Refining a minibinder against VirK

The target is VirK, a protein from Burkholderia. Its binding site is a set of strands, edged by a short stretch of helix and by loops, where hydrophobic and charged side chains lie close together.

Target sequence, possibly one domain of the protein: MIAAAYGACLFGSSLAAAQQIPQYQQLRNQLLAGAAVTSLFHPHQCAPSSKPETAVERPNLLGGLKIQEFMVIPQNDGERIAYSSRHFTIRPDGTPTIEFIQYQVMSNGSAAVSVQALSPTTYQPLPGSATPAIYQCTLGKGLRFSSDLTEQSNPH

Starting minibinder, 67 residues: MELPPGARIRVLRNKDGDYNVSIEPDEPGDAELLFPFSEYIDGDLYVLVGIRIDDEVYTYFFRIRRR

Computed backbone of the complex, before any changes:
């Protein structure tokens, strides 16, 4: 009976880690080891939570986004990794735009991606773009990671 | 630079000589990475990060020197 108590202390730490799915654990371990991890966002493989007709076709995925700065944020029932990118583009109508994209990857394998269009001169939302486009994605489908992660095995 | 209370910044060296930067709040909460920007200049990595924790925004600018 008392021998089980010793395991409870170790299990507390292991249980927090065990709530993470394997793809999240591998991403987390690779980033914290300093690995070069590339993020690939496929918005049409995600479920938009705002107007689909304003959904921005993502920039060409050639090369992807290399994650250099990220947050590891504790949650009451898990953990999440947050990172973001900012790049200049020109809309089809010729409007210069800063696309600011924020990524939240939850330890349960869900992910949320927020895309916001800003004016490069005022850094405020462009007219008609006051609300960011939000995509709900699944890790390994609409939001994937390559490089060291391309050799991960299936969970089973 | 003053860090938000209960957060840690770690510089993580990869095997190719590049660096990753981890920002780790100690407490669960509403947090985001707002505008990370980094660039190598003469082998040094210059980093500008904005983070939001709850209603507070913090901006940091620092340089990671090559060894």

No binding was measured, and every structure and outcome here is a computed prediction.

At the start, binder Val21 and Ile23, in strand 2, pair backbone to backbone with the target's Gln68, Phe70 and Val72. Binder strand 3 runs across the target's Glu69, Met71 and Tyr83. Each candidate makes one or more substitutions in the parent sequence, the best design so far, and replaces it only if it ranks higher.

The first candidate is L34I, in strand 3, where leucine grazes the target's Ser84, Phe100 and Gln102. When L34I is modeled, the complex is essentially unaffected, so the parent sequence stays. Ile34 makes a backbone hydrogen bond to the target's Tyr123. With so little side-chain contact, a similar hydrophobic residue probably serves equally well.

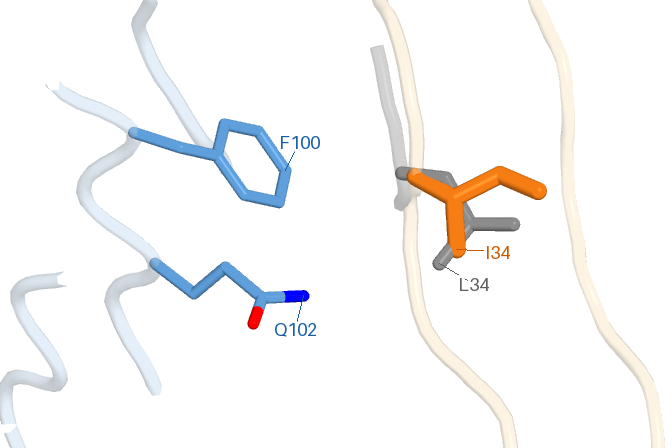
L34I beside target Phe100 and Gln102, with the old side chain gray, the new one orange and target residues blue. Here and below, any dashes link polar atoms that lie close in one sampled model; only those that persist from model to model count as bonds in the text.

P28E replaces a loop proline that rests against the target's Pro74 and Gln75. Its predicted effect is to reduce target engagement, and the candidate is dropped. Glu28 touches Gln75 but not Pro74. Binder Phe35 gains contact with target Phe100, while binder Ile51 leaves target Met71. The lost packing may outweigh the gain.

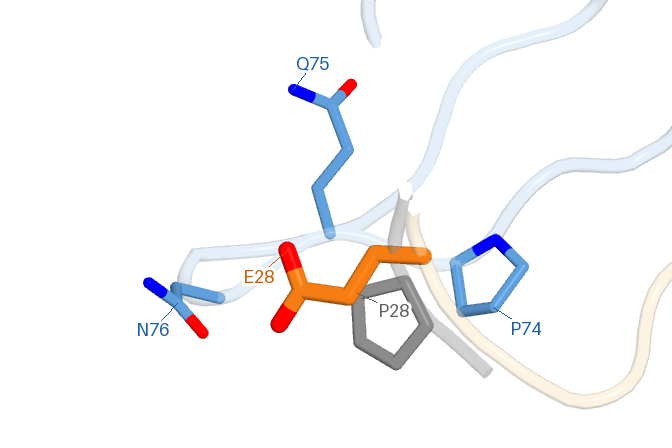
P28E near target Pro74, Gln75 and Asn76.

E24Y, P25L and S38A come together. In strand 2, Glu24 brushes the target's Leu32 and Val72, and Pro25 lies on its Met71 and Ile73. Ser38, in strand 3, hydrogen-bonds to target Gln68 and Glu69. This binder is predicted to be a far weaker hit and is discarded. It cannot be placed reliably on the target, so its contacts are unknown. Loss of the proline ring or the serine hydroxyl could contribute.

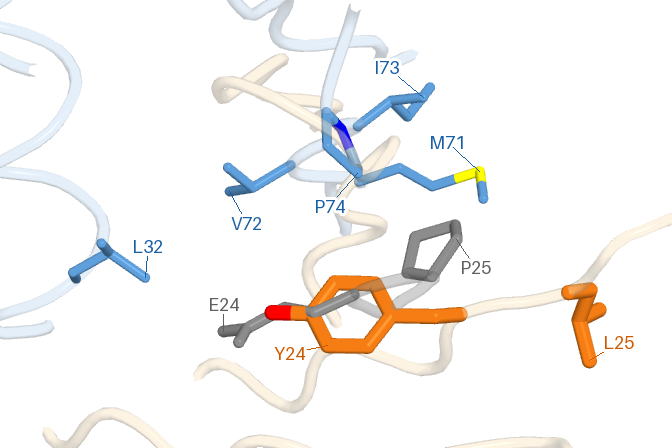
P25L and E24Y overlaid on the parent's pose, near target Leu32, Met71, Val72 and Ile73.

The next candidate combines I23E, P36E and F37Y. Ile23, in the paired strand, covers the target's Met71. In strand 3, Pro36 contacts target Glu69 and Ser84, and Phe37 skims Glu69 and Arg86. Carrying these substitutions, the modeled complex appears far less stable, and the parent sequence stands. No dependable arrangement emerges. Plausibly, one new carboxylate is costly to bury against Met71 and the other repels Glu69.

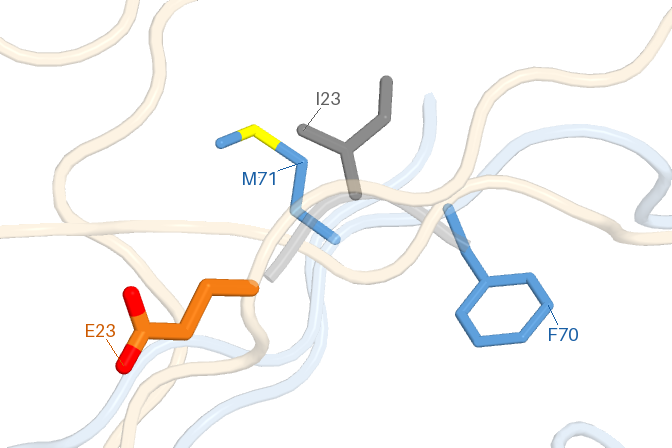
I23E overlaid on the parent's pose, beside target Phe70 and Met71.

D16R, P28E and P36G alter two loops and strand 3. Asp16 has no lasting target contact, Pro28 meets the target's Pro74 and Gln75, and Pro36 meets its Glu69 and Ser84. Under these substitutions, predicted binding is better, and the candidate becomes the parent sequence. Arg16 forms a salt bridge with target Asp148, the Gly36 backbone hydrogen-bonds to target Ser84, and Glu28 has no steady partner. Strand 3 gains contacts with the target's Ala82, Phe100 and Gln102, while some packing on its Ile73 and Glu69 is lost. The new charge pair is a likely benefit, though the three effects cannot be separated.

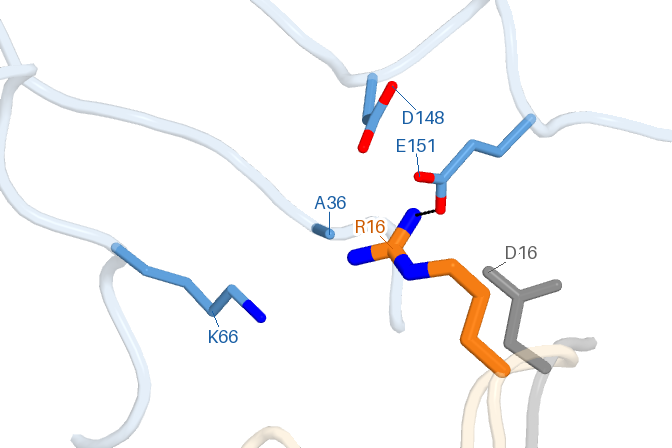
D16R among target Ala36, Lys66, Asp148 and Glu151.

N20F, G36A and V47Q follow. Asn20, in strand 2, hydrogen-bonds to the backbone of the target's Leu31 and Ala35. Gly36 bonds to target Ser84, and Val47, in strand 4, leans on target Glu69. When these substitutions enter the parent sequence, predicted binding is greatly weakened, and none is kept. The binder's placement becomes uncertain. One possible cause is that phenylalanine cannot supply asparagine's side-chain hydrogen bonds.

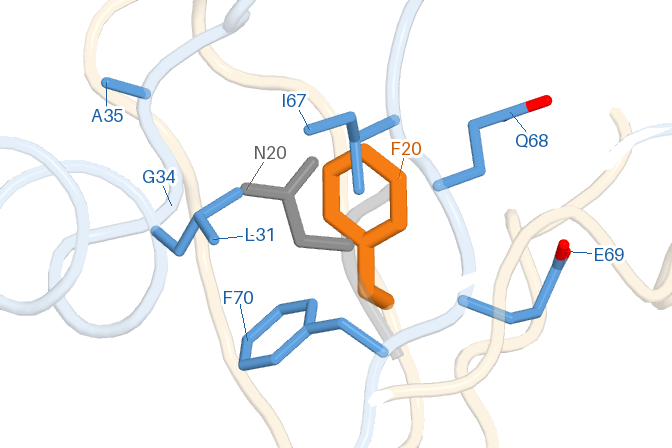
N20F overlaid on the parent's pose, near target Leu31, Gly34, Ala35 and Phe70.

L12Y, K15L and R16Q change strand 1 and the loop after it. Leu12 sits against the target's Leu32, Lys15 has no stable partner, and Arg16 pairs with target Asp148. When this set is modeled, the complex is destabilized, so the parent sequence is retained. Tyr12 still touches Leu32, but neither Leu15 nor Gln16 holds the target. The missing salt bridge is the most visible explanation.

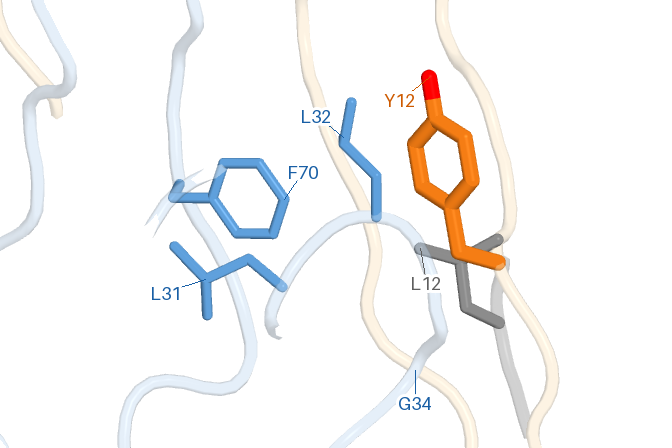
L12Y beside target Leu31, Leu32, Gly34 and Phe70.

S22E, L34R and S38E each add a charge. Ser22, in strand 2, lies against the target's Phe70, the Leu34 backbone bonds to its Gln102, and Ser38 bonds to its Glu69. The computed effect on target engagement is a large reduction, and the candidate is set aside. Without a trustworthy complex, the reasons are guesses: glutamate may suit neither the aromatic face of Phe70 nor the acidic Glu69.

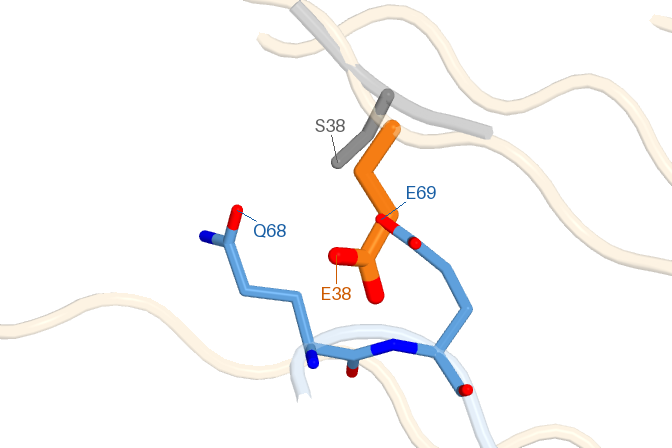
S38E overlaid on the parent's pose, beside target Gln68 and Glu69.

L33N changes a strand 3 leucine nestled among the target's Met71, Ala82 and Tyr83. The binder with L33N is a far weaker predicted hit, and leucine stays. No convincing binding mode is found. As the only substitution, it marks position 33 as important, probably because a small polar amide cannot replace leucine's hydrophobic packing.

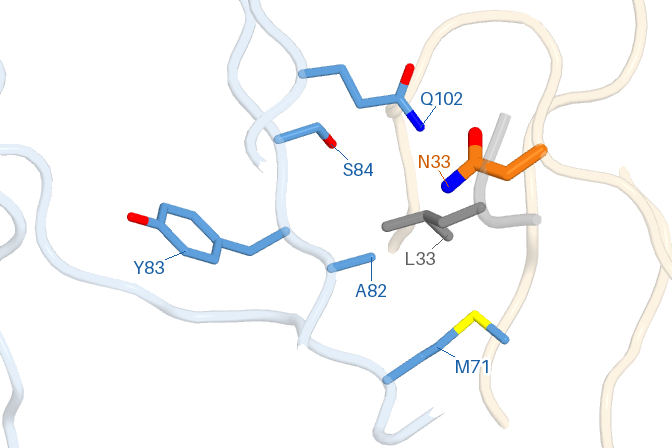
L33N among target Met71, Ala82, Tyr83 and Ser84.

E32Q neutralizes the neighboring glutamate, which in this parent only skirts the target's Met71, Ile73 and Arg80. Carrying E32Q, the predicted complex appears more stable, and this becomes the parent sequence. Gln32 has the same faint contacts, so they do not explain the gain. A neutral amide may simply be easier to shield from water.

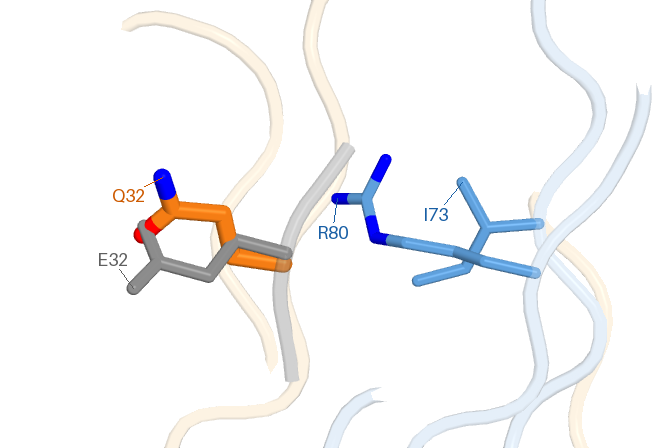
E32Q near target Ile73 and Arg80.

R16N, A31I and S38K are next. Arg16 now pairs with the target's Asp148 and Glu151. In strand 3, the Ala31 backbone bonds to target Arg80, and Ser38 bonds to target Glu69. Under these substitutions, computed binding is far worse, and they are not carried forward. The binder finds no well-defined position. Lost salt bridges or crowding at two small residues could be responsible, despite the opposite charges of lysine and Glu69.

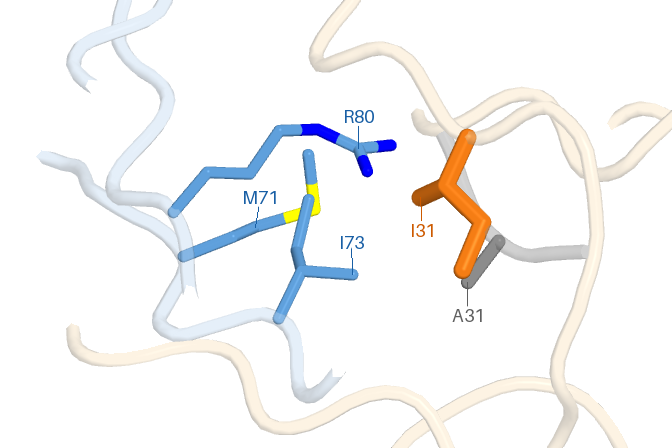
A31I beside target Met71, Ile73 and Arg80.

Another candidate joins R16N with N20K and S22V. Arg16 holds its salt bridges, Asn20 bonds to the target backbone at Leu31 and Ala35, and Ser22 touches target Phe70. When the three are introduced, predicted binding is sharply weakened, and the parent sequence remains. Asn16 has no steady contact. Lys20 keeps the bond to Ala35 but not Leu31, while Val22 reaches the target's Leu32 as well as Phe70. The lost polar interactions may outweigh the added packing.

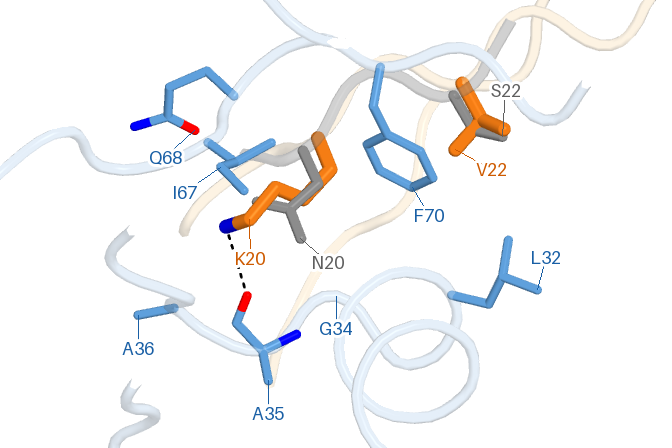
N20K and S22V near target Leu32, Gly34, Ala35, Ile67 and Phe70.

I23H, L33M and S38A affect strands 2 and 3. Ile23 and Leu33 both press on the target's Met71, and Ser38 bonds to its Glu69. When this combination is modeled, the complex is strongly destabilized, and the candidate is dropped. Its geometry is too uncertain to assign contacts. Polar histidine and flexible methionine may fit poorly around Met71, and alanine has no hydroxyl to offer Glu69.

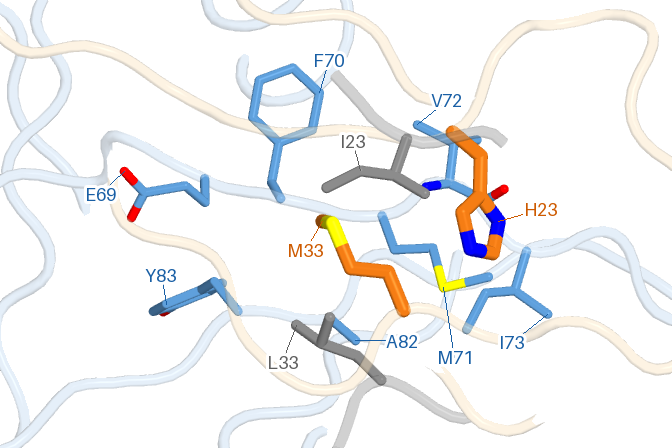
L33M and I23H overlaid on the parent's pose, near target Phe70, Met71, Ala82 and Tyr83.

S22V, F37E and E39D involve the same strands. Ser22 contacts the target's Phe70, Phe37 lies against its Arg86 and Phe100, and Glu39 just reaches Arg86. The predicted effect is improved target engagement, giving a new parent sequence. Val22 spans target Leu32 and Phe70, Glu37 forms a salt bridge with Arg86, and Asp39 has no lasting contact. Binder Glu28 also gains contacts with target Gln75 and Asn76. Both the hydrophobic cover and the charge pair may help, but neither is tested alone.

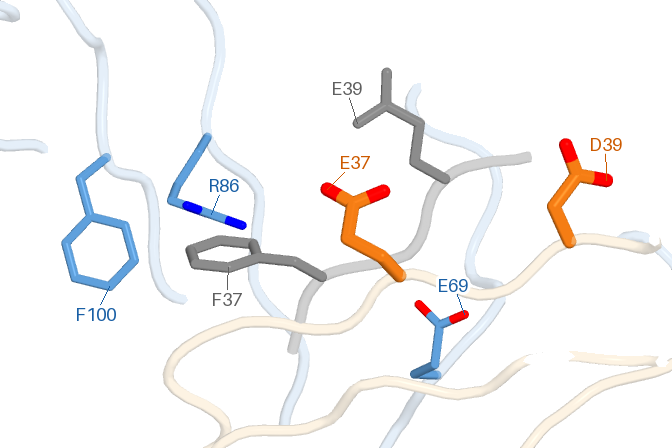
F37E and E39D near target Glu69, Arg86 and Phe100.

E24D shortens a strand 2 glutamate that lightly touches the target's Val72. The resulting binder is predicted to be a much weaker hit, so glutamate stays. Asp24 makes no steady contact. Although strand 3 gains contacts, binder Ile23 loses its backbone pairing with Val72, and binder Pro25 and Glu28 lose packing on target Ile73 and Gln75, respectively. Aspartate is a poor strand former and may fray this end of the pairing.

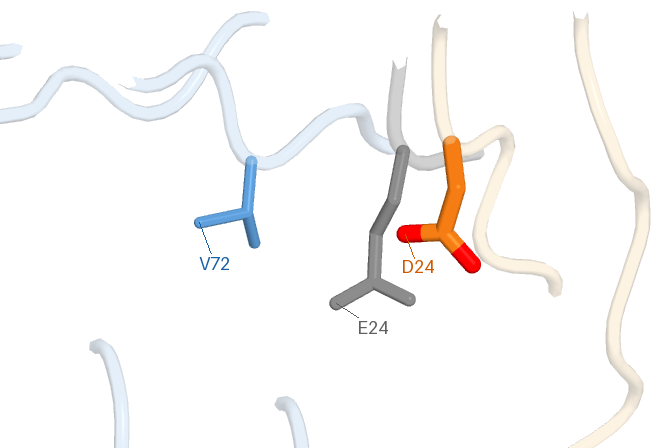
E24D beside target Val72.

E27D, E28P and F35L come as a set. In the loop, Glu27 grazes the target's Pro74, while Glu28 lies along its Pro74, Gln75 and Asn76 and bonds to the Asn76 backbone. Phe35, in strand 3, brushes target Ser84 and Arg86. Carrying these substitutions, the modeled complex appears far less stable, and the parent sequence is kept. No reliable placement results. Proline would forfeit the glutamate's hydrogen bond, but it outranked glutamate in the starting design, so context or the other substitutions probably matter.

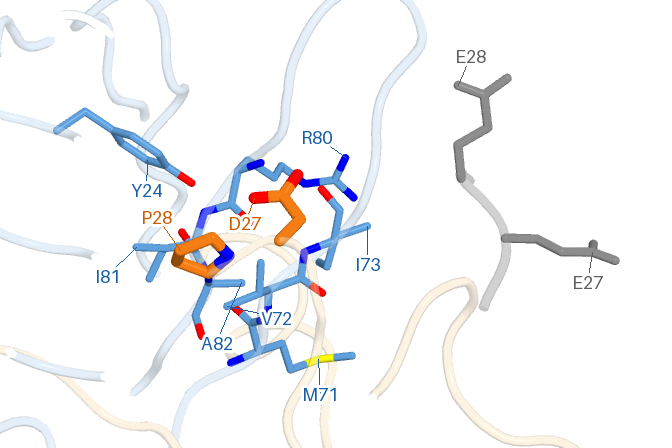
E28P and E27D overlaid on the parent's pose, with target Met71, Val72, Ile73 and Arg80.

The best design overall is the candidate that adds S22V, F37E and E39D to the inherited D16R, P28E, P36G and E32Q. It ranks far above the start, and its interface is predicted with confidence.

Final sequence: MELPPGARIRVLRNKRGDYNVVIEPDEEGDAQLLFGESDYIDGDLYVLVGIRIDDEVYTYFFRIRRR

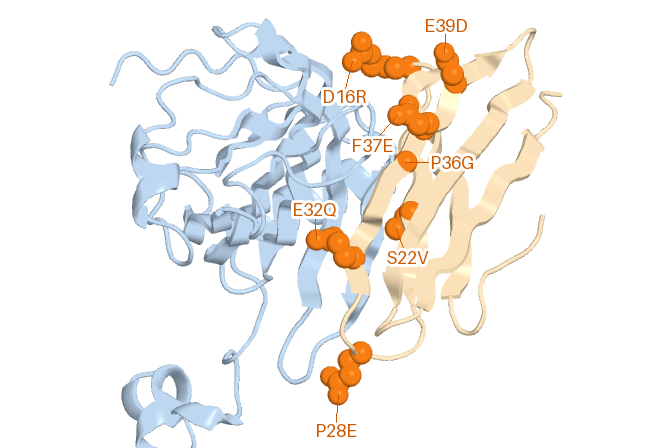
The whole final complex, with the target pale blue, the binder pale orange and side chains that differ from the start as orange spheres.

Against VirK, the predictions favor a binder strand whose positions 21 and 23 pair with the target backbone at Gln68, Phe70 and Val72. Hydrophobic side chains surround that pairing: binder Ile23, Pro25 and Leu33 cover target Met71, and binder Leu12 and Val22 cover target Leu32 and Phe70. Of these, Leu33 has the most direct support.

Around this core, the predictions favor matched polar groups: binder Asn20 for the target backbone at Leu31 and Ala35, binder Ser38 for target Glu69, a positive side chain at 16 for target Asp148, and a negative one at 37 for target Arg86. These preferences come from grouped substitutions and are less certain than the preference for glutamine over glutamate at 32. The predictions disfavor asparagine at 33 and aspartate at 24 and, more tentatively, polar residues at 23 and large or charged ones at 20 and 38.